Side-chain swaps in a minibinder against a Smg homolog

The starting design is a helical minibinder of 78 residues that lays its second and third helices against a Smg homolog from Neisseriaceae. Every structure and binding outcome here is inferred from computation, and none comes from measurement.

The target: MAEVIAFLIEQYQDFEACPPPDDLGRILEDVGFDEAQIHNALMLLGVLSDSEGSTVHAYRSDALRIYTAEEADVLPSDVMGLLHFLQAEGAVNGEQREFVIHALLHMPPEEITVDMAKVLTLLVLWAHKSELPVLIGDELMMALHGKAVMH

The starting binder: SSLYDRRFFARFSPRTQEYIAYILAILRALRELRSGGGGDPERERELEEELRRLPAIAMLMMNDEQEEAFERWLAENQ

The predicted pose of the binder on its target:
């Protein structure tokens, strides 16, 4: 699953650039991913297609997420530490954090790793178009087109 | 300045390079804003928030060696 997600994020600029689910499933089969990986990735994309992605920058928080005993038994401490760091730096909001937690809790315990949490975080940021800065100005537009670096 | 280096950027995927270019643009914008003498505190705060947020996102796409190179580069360009 993590490999399918990494492929999607690298291959497509954003969620709207993805082919329809049926076409995407065939593309992923042709690449060589197995049916279970494809199914799980497409299920996550379906969940994300119903969400709005415009709220990330309204909130930086150092507030702790309180975990239940069941969550803390399943989630490694380094995964919980990563999610706290990301929210403290303003990289994710609470809704995005909860998506990542929910997805991890539905995985086999051996797959619940820092690397998986990173990939799921990238997925939700990509789906919500939360990766791009909220900057306005000629210098930024030139940097995006590669010209500002030379001037 | 020393912010542009083809060997440094070549370490990263095209998508990660976009983030680093974005961070570079913000660093330059912040430097110009501070040197201009007539501060815009709200704009300065916005750029500083982005300089916390964007490096954290960019590092999600990096391995340990890439993170070390990126952190050194970022420190040199602060």
């Amino acid at each position: 699953m993590a490999e399918v997600i990494a492929f999607l994020i690298e291959q497509y600029q954003d969620f709207e650039a993805c082919p329809p689910p049926d076409d995407l499933g065939r593309i992923l089969e042709d690449v060589g991913f197995d049916e279970a990986q494809i199914h799980n990735a497409l299920m996550l994309l379906g969940v994300l297609s119903d969400s709005e992605g415009s709220t990330v920058h309204a909130y930086r928080s150092d507030a702790l997420r309180i975990y239940t005993a069941e969550e803390a038994d399943v989630l490694p401490s380094d995964v919980m530490g990563l999610l706290h760091f990301l929210q403290a730096e303003g990289a994710v909001n609470g809704e995005q954090r909860e998506f990542v937690i929910h997805a991890l809790l539905h995985m086999p315990p051996e797959e619940i790793t820092v690397d998986m949490a990173k990939v799921l975080t990238l997925l939700v940021l990509w789906a919500h178009k939360s990766e791009l800065p909220v900057l306005i100005g000629d210098e930024l537009m030139m940097a995006l087109h590669g010209k500002a670096v030379m001037h | 300045s020393s912010l542009y280096d083809r060997r440094f950027f070549a370490r990263f995927s095209p998508r990660t390079q976009e983030y680093i270019a974005y961070i570079l643009a913000i660093l330059r914008a912040l430097r110009e804003l501070r040197s201009g003498g007539g501060g815009d505190p709200e704009r300065e705060r916005e750029l500083e928030e982005e300089l916390r947020r964007l490096p954290a996102i960019a590092m999600l796409m990096m391995n340990d060696e890439q993170e070390e190179a990126f952190e050194r580069w970022l420190a040199e360009n602060q």

On the binder's helix 2, Arg15 and Tyr19 meet target Glu131, while Tyr22 lies against target Leu132, Pro133 and Leu140. On helix 3, Arg53 hydrogen bonds to the backbone of a target loop, and Leu54, Ala56, Ile57, Leu60 and Met61 cover a mostly nonpolar surface. Glu67, on helix 4, pairs with target Lys118. Each mutant is built on the running best and compared with it, and every swap is in the binder.

In this binder, swapping Glu18 to Leu, Ala29 to Leu and Leu47 to Met sharply reduces predicted binding. The mutant has no reliable docked position. Before the swaps, Glu18 and Ala29 on helix 2 only graze target Gln13 and Glu139, and Leu47 on helix 3 has no lasting contact. Such sparse contacts don't explain the loss, and the starting design stays.

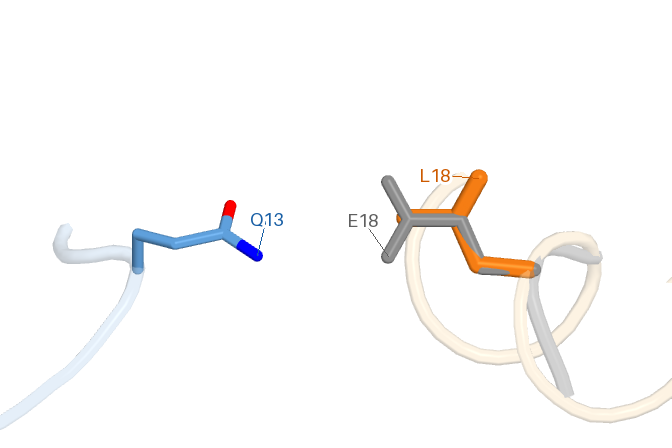
Glu18 to Leu near target Gln13, overlaid on the earlier pose, with the old side chain gray, the new one orange and the target's residues blue. Throughout, dashed lines are the polar contacts of just the one model drawn; the description keeps to bonds found in a majority of the models.

Pairing Tyr19 to Pro with Ile57 to Val is worth a look, because it severely impairs predicted binding. No convincing pose emerges. Tyr19 had hydrogen bonded to target Glu131, and Ile57 had rested on target Ala91 and Leu125. Proline cannot make that bond and tends to disrupt helices, while valine has less reach than isoleucine, so either swap could be responsible.

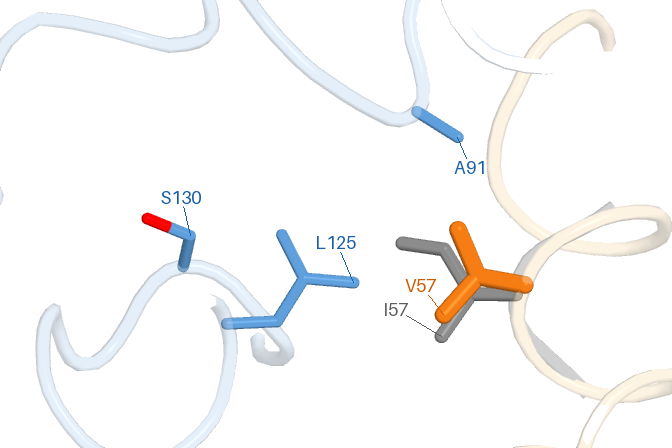
Ile57 to Val, overlaid on the earlier pose, with target Ala91, Leu125 and Ser130.

With Arg15 to Ser, the binder is predicted to hold the target far less firmly. This lone swap leaves the docking uncertain. The arginine had leaned on target Ile9, hydrogen bonded to the backbone of target Gln13 and formed a salt bridge with target Glu131. Short, uncharged serine presumably cannot tie those separate parts of the target together.

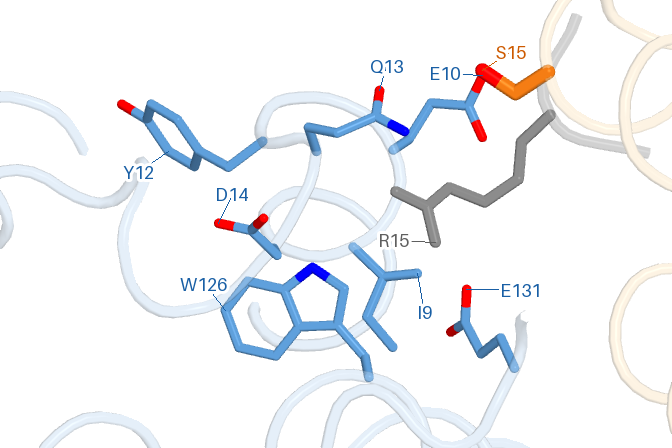
Arg15 to Ser, overlaid on the earlier pose, with target residues including Ile9, Gln13 and Glu131.

Carrying Glu32 to Arg, the binder improves on the running best in predicted binding. The helix 2 glutamate had no stable partner, and the arginine just brushes target Glu139. A positive charge probably suits that acidic neighbor better, though the contact is faint. Elsewhere, binder Ile57 gains target Glu131, while binder Glu50 and Glu67 lose target Pro133 and Lys118, respectively. Arg32 is carried forward.

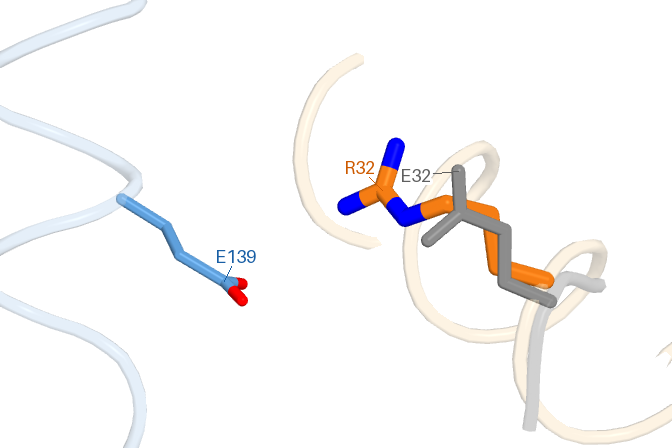
Glu32 to Arg beside target Glu139.

With Glu46 to Lys, Leu47 to Ala and Glu49 to Ala in place, predicted binding rises. None of the new helix 3 side chains touches the target consistently, and the old contacts of Glu46 with target Leu135 and Glu49 with target Arg60 disappear. However, binder Arg52 no longer sits near the like charge of target Arg60, and it gains a hydrogen bond to the backbone of target Ala88. Relief of that repulsion may help, though no single swap can be credited. All three are kept.

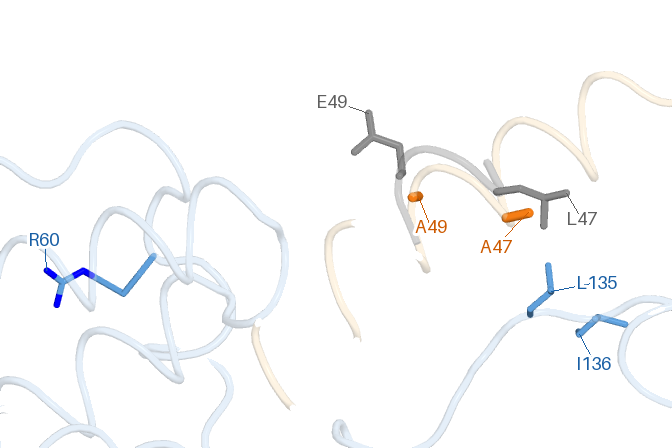
Leu47 to Ala and Glu49 to Ala, with target Arg60, Leu135 and Ile136.

In this binder, swapping Arg43 to Leu and Pro55 to Ser boosts predicted binding. On helix 3, Arg43 had only skimmed target Ile136 and Gly137, whereas leucine settles against target Glu139. Position 55 has no steady partner either way, but removing a proline may give the helix a more regular backbone. The gain could come from either, and it survives the loss of binder Arg52's bond to target Ala88. This mutant becomes the running best.

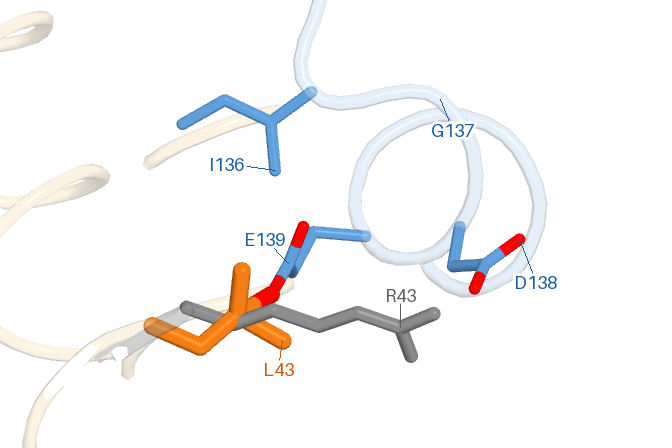
Arg43 to Leu beside target Ile136, Gly137, Asp138 and Glu139.

The combination of Leu43 to Ile and Arg53 to Val is worth a look, because it impairs modelled binding. The binder shifts, with Ile43 meeting target Leu144 and Lys147 instead of Glu139. Arg53 had hydrogen bonded to the backbone of target Ser130 and Leu132, and through its own backbone to target Glu89. Valine keeps only the packing on target Gly90. Those lost bonds are a plausible cause, although the swaps aren't separated.

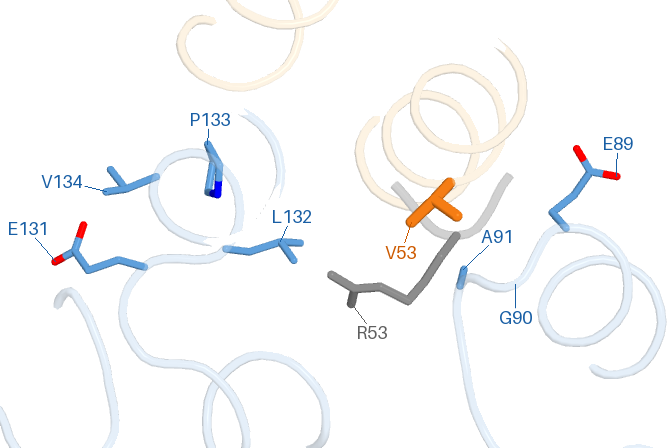
Arg53 to Val, with target Glu89 to Ala91 and Glu131 to Val134.

With Met62 to Phe, the binder is expected to hold the target less firmly. Both side chains, in the loop after helix 3, make only glancing contact with target Lys118. The changes lie elsewhere: binder Glu67 loses its salt bridge to that lysine, and binder Leu43 moves from target Glu139 to Leu140. The rigid ring may disturb the loop leading into helix 4, but local contacts offer little explanation.

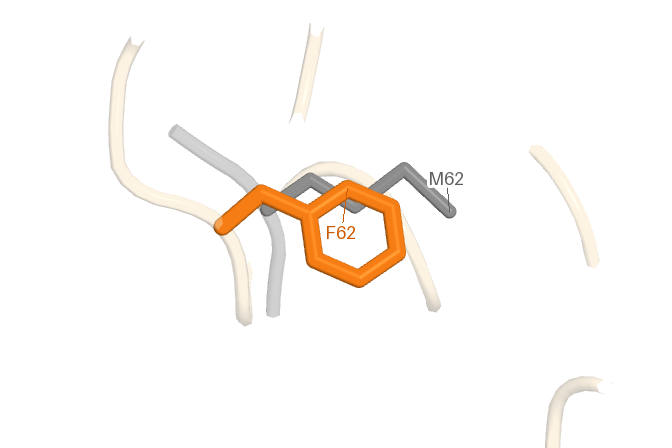
Met62 to Phe, with no target residue near enough to be drawn.

Carrying Tyr19 to Asn, Arg53 to Lys and Met59 to Gln, the binder falls behind the running best in predicted binding. The pose moves. Asn19 loses target Glu131, and Gln59 on helix 3 gives up methionine's packing on target Phe85. Lys53 still touches target Gly90 but makes none of arginine's hydrogen bonds. Charge alone seems not to preserve that network, though all three losses may contribute.

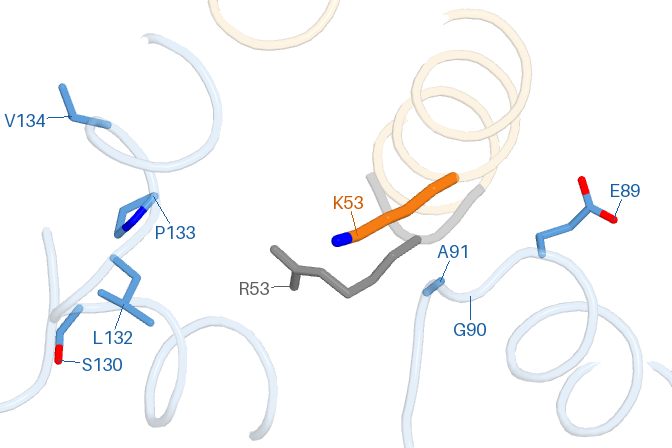
Arg53 to Lys, with target residues including Glu89, Gly90, Ser130 and Leu132.

With Ala49 to Asp in place, predicted binding stays about level. Alanine had no regular contact, and aspartate restores a salt bridge to target Arg60. Binder Arg52 also ends up near that same positive charge again, so attraction and repulsion may roughly cancel. The running best keeps Ala49.

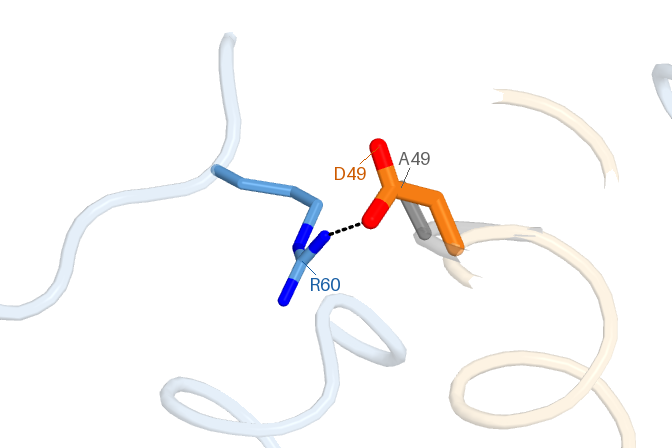
Ala49 to Asp beside target Arg60.

In this binder, swapping Ala29 to Asn and Ile57 to Lys greatly reduces predicted binding. The mutant finds no dependable placement. Ala29 had been just within reach of target Ala143, while Ile57 had packed against target Leu125 and Glu131. Burying a charge beside that leucine is likely costly, even with a glutamate nearby, but the asparagine may share the blame.

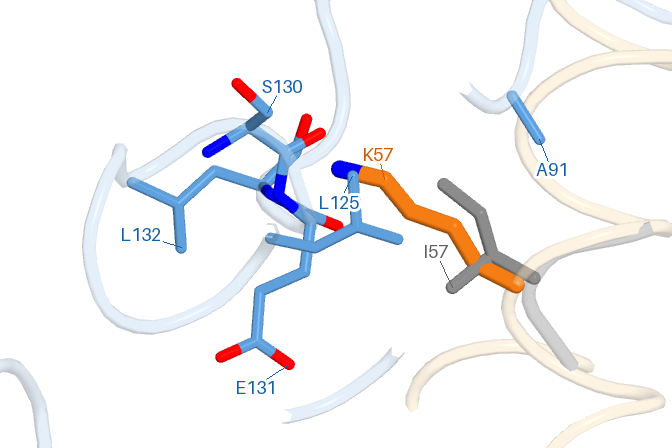
Ile57 to Lys, overlaid on the earlier pose, with target residues including Leu125 and Glu131.

Combining Ala29 to Asp with Leu60 to Ile is worth a look, because it badly impairs predicted binding. Again the docking is unresolved. Binder Leu60 had nestled among target Leu86, Lys118, Thr121 and Leu122. Isoleucine is the same size but branches closer to the backbone, which may fit this pocket poorly. Asp29 also brings a negative charge toward the target helix bearing Glu139, so the cause remains open.

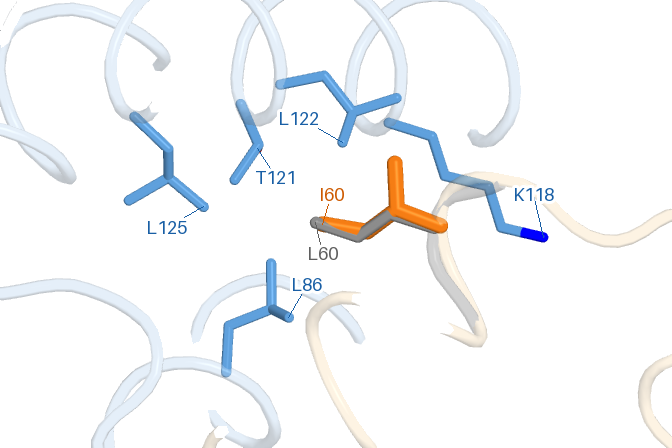
Leu60 to Ile, overlaid on the earlier pose, with target Leu86, Lys118, Thr121, Leu122 and Leu125.

With Ala49 to Leu and Arg52 to Val, the binder is predicted to hold the target less firmly. Both new side chains lie against target Arg60, and Val52 retains the contact with target Glu89. Extra packing is evidently not enough here. Nonpolar groups may be poor company for these charged residues, and valine removes a positive charge beside the glutamate.

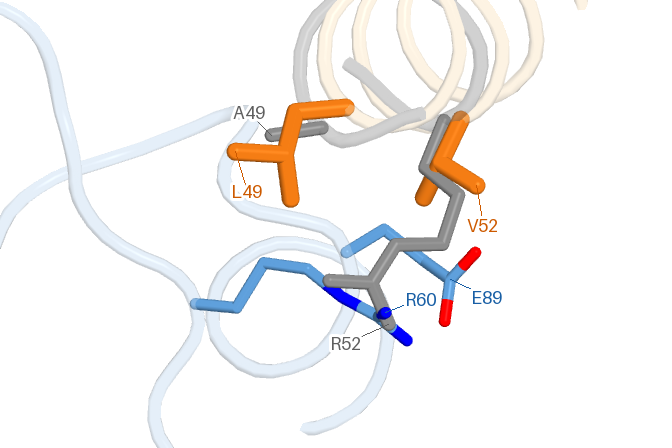
Arg52 to Val and Ala49 to Leu, with target Arg60 and Glu89.

Carrying Tyr22 to Ile, Leu54 to Tyr and Leu60 to Phe, the binder is far behind the running best in predicted binding. No trustworthy complex results. Tyr22 had covered target Pro133 and Leu140, Leu54 had also pressed on Pro133, and Leu60 had occupied the pocket by target Leu86. The new aromatic rings may crowd these sites, but the three effects can't be told apart.

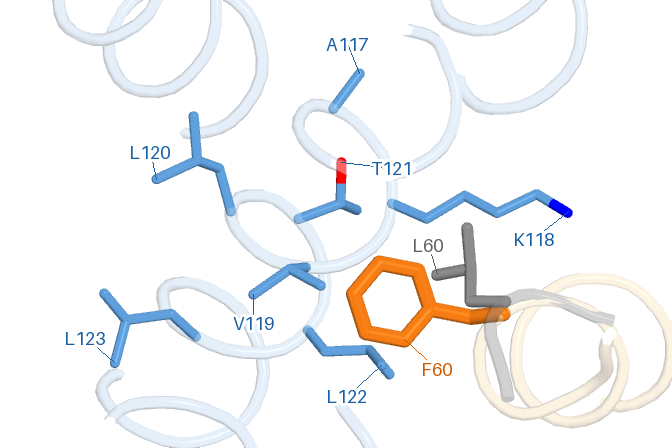
Leu60 to Phe, overlaid on the earlier pose, with target Ala117 through Leu123.

With Tyr22 to Glu in place, computed binding is essentially level. Glutamate still rests on target Pro133 and trades the contact with target Leu140 for a hydrogen bond to the backbone of target Gly137. Binder Ala29 and Leu43 now reach Leu140, perhaps making up for the missing ring. The running best retains Tyr22.

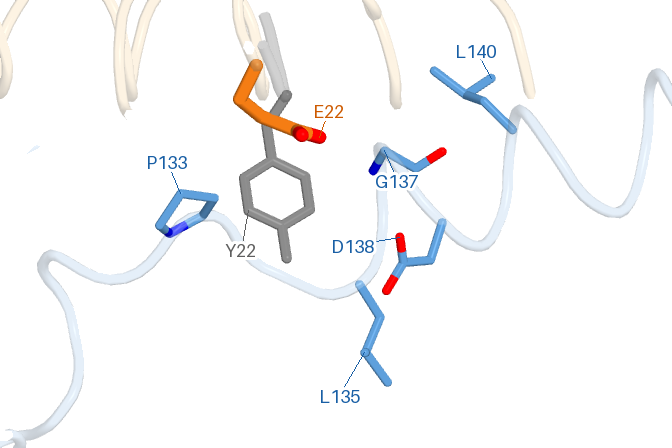
Tyr22 to Glu, with target residues including Pro133, Gly137 and Leu140.

In this binder, swapping Ala29 to Val and Leu54 to Glu steeply reduces predicted binding. Val29 packs on target Leu140 and Ala143, more than alanine did, but Glu54 abandons target Pro133. Binder Arg15 also loses its salt bridge to target Glu131, and binder Tyr19 and Glu50 lose their hydrogen bonds to the same loop. A charge in place of leucine may unseat that loop, although valine could contribute.

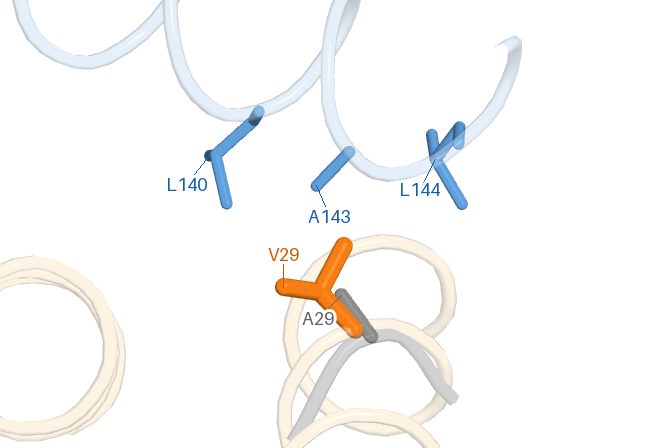
Ala29 to Val, with the old binder laid onto the new pose, beside target Leu140, Ala143 and Leu144.

Arg53 to His is worth a look, because it strongly impairs predicted binding. Histidine hydrogen bonds to the backbone of target Gly90 and touches target Ala91 and Pro133, but the bonds to target Glu89, Ser130 and Leu132 vanish. The binder slides, and its Tyr22 and Glu50 lose target Pro133 and Val134, respectively. Since this swap stands alone, it is the clearest sign that arginine's reach and hydrogen-bonding tip matter here.

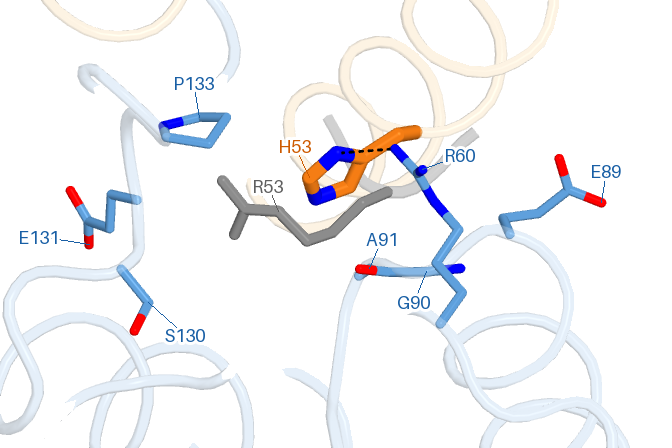
Arg53 to His, with target residues including Glu89, Gly90, Ala91, Ser130 and Pro133.

With Ala29 to Phe, Arg53 to Trp and Met62 to Phe, the binder is expected to hold the target much less firmly. Its position can't be pinned down. Tryptophan is unlikely to reproduce arginine's bonds to the target backbone, Phe62 already lowers predicted binding by itself, and Phe29 adds bulk where alanine only grazed target Ala143. All three may play a part.

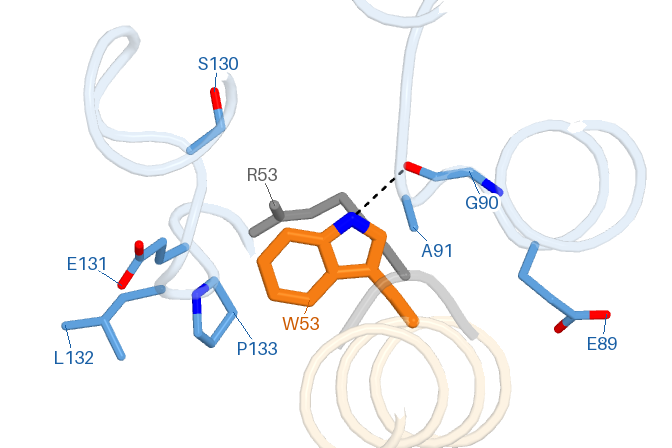
Arg53 to Trp, with target Glu89 to Ala91 and Ser130 to Pro133.

The best design overall carries Glu32 to Arg, Arg43 to Leu, Glu46 to Lys, Leu47 to Ala, Glu49 to Ala and Pro55 to Ser. Its modelled interface is confident, and its predicted binding is far better than that of the starting design.

The final binder: SSLYDRRFFARFSPRTQEYIAYILAILRALRRLRSGGGGDPELERKAEAELRRLSAIAMLMMNDEQEEAFERWLAENQ

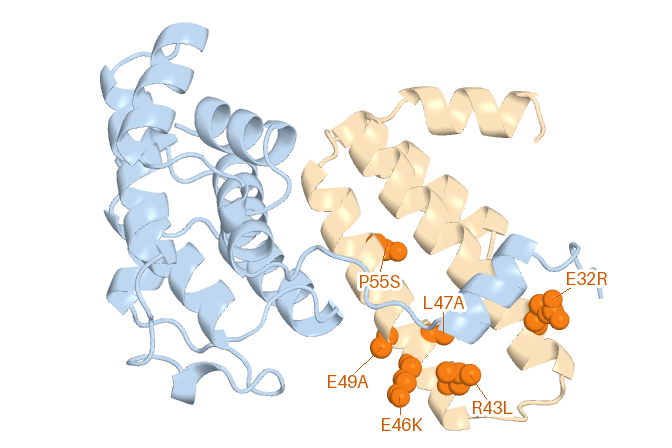
The final complex, with the target pale blue, the binder pale orange and the side chains that differ from the start as orange spheres.

For this target, the predictions favor a binder that grips the loop from Ser130 to Val134. The firmest evidence is for two binder arginines: Arg15, which pairs with target Glu131, and Arg53, which hydrogen bonds to the loop's backbone. Binder Tyr19 and Glu50 add further backbone bonds. Alongside them, the predictions favor aliphatic side chains, with Leu54 on target Pro133, Ile57 on target Leu125, and Leu60 in the pocket by target Leu86 and Leu122, supported by Met59 and Met61. Support for these is less direct, since those that were changed always had other swaps alongside.

The predicted gains come from the margins: arginine at binder position 32, near target Glu139, and grouped swaps that put leucine at 43, remove Pro55 and take acidic residues off helix 3. Position 22 accepts tyrosine or glutamate, and position 49 alanine or aspartate. The predictions argue against replacing Arg15 or Arg53, putting phenylalanine at 62, adding charges at 54 or 57, and facing target Arg60 with nonpolar residues in place of Ala49 and Arg52. Position 29 is safest left as alanine, because every mutant that enlarges it fares much worse in the models, though none tests that swap alone.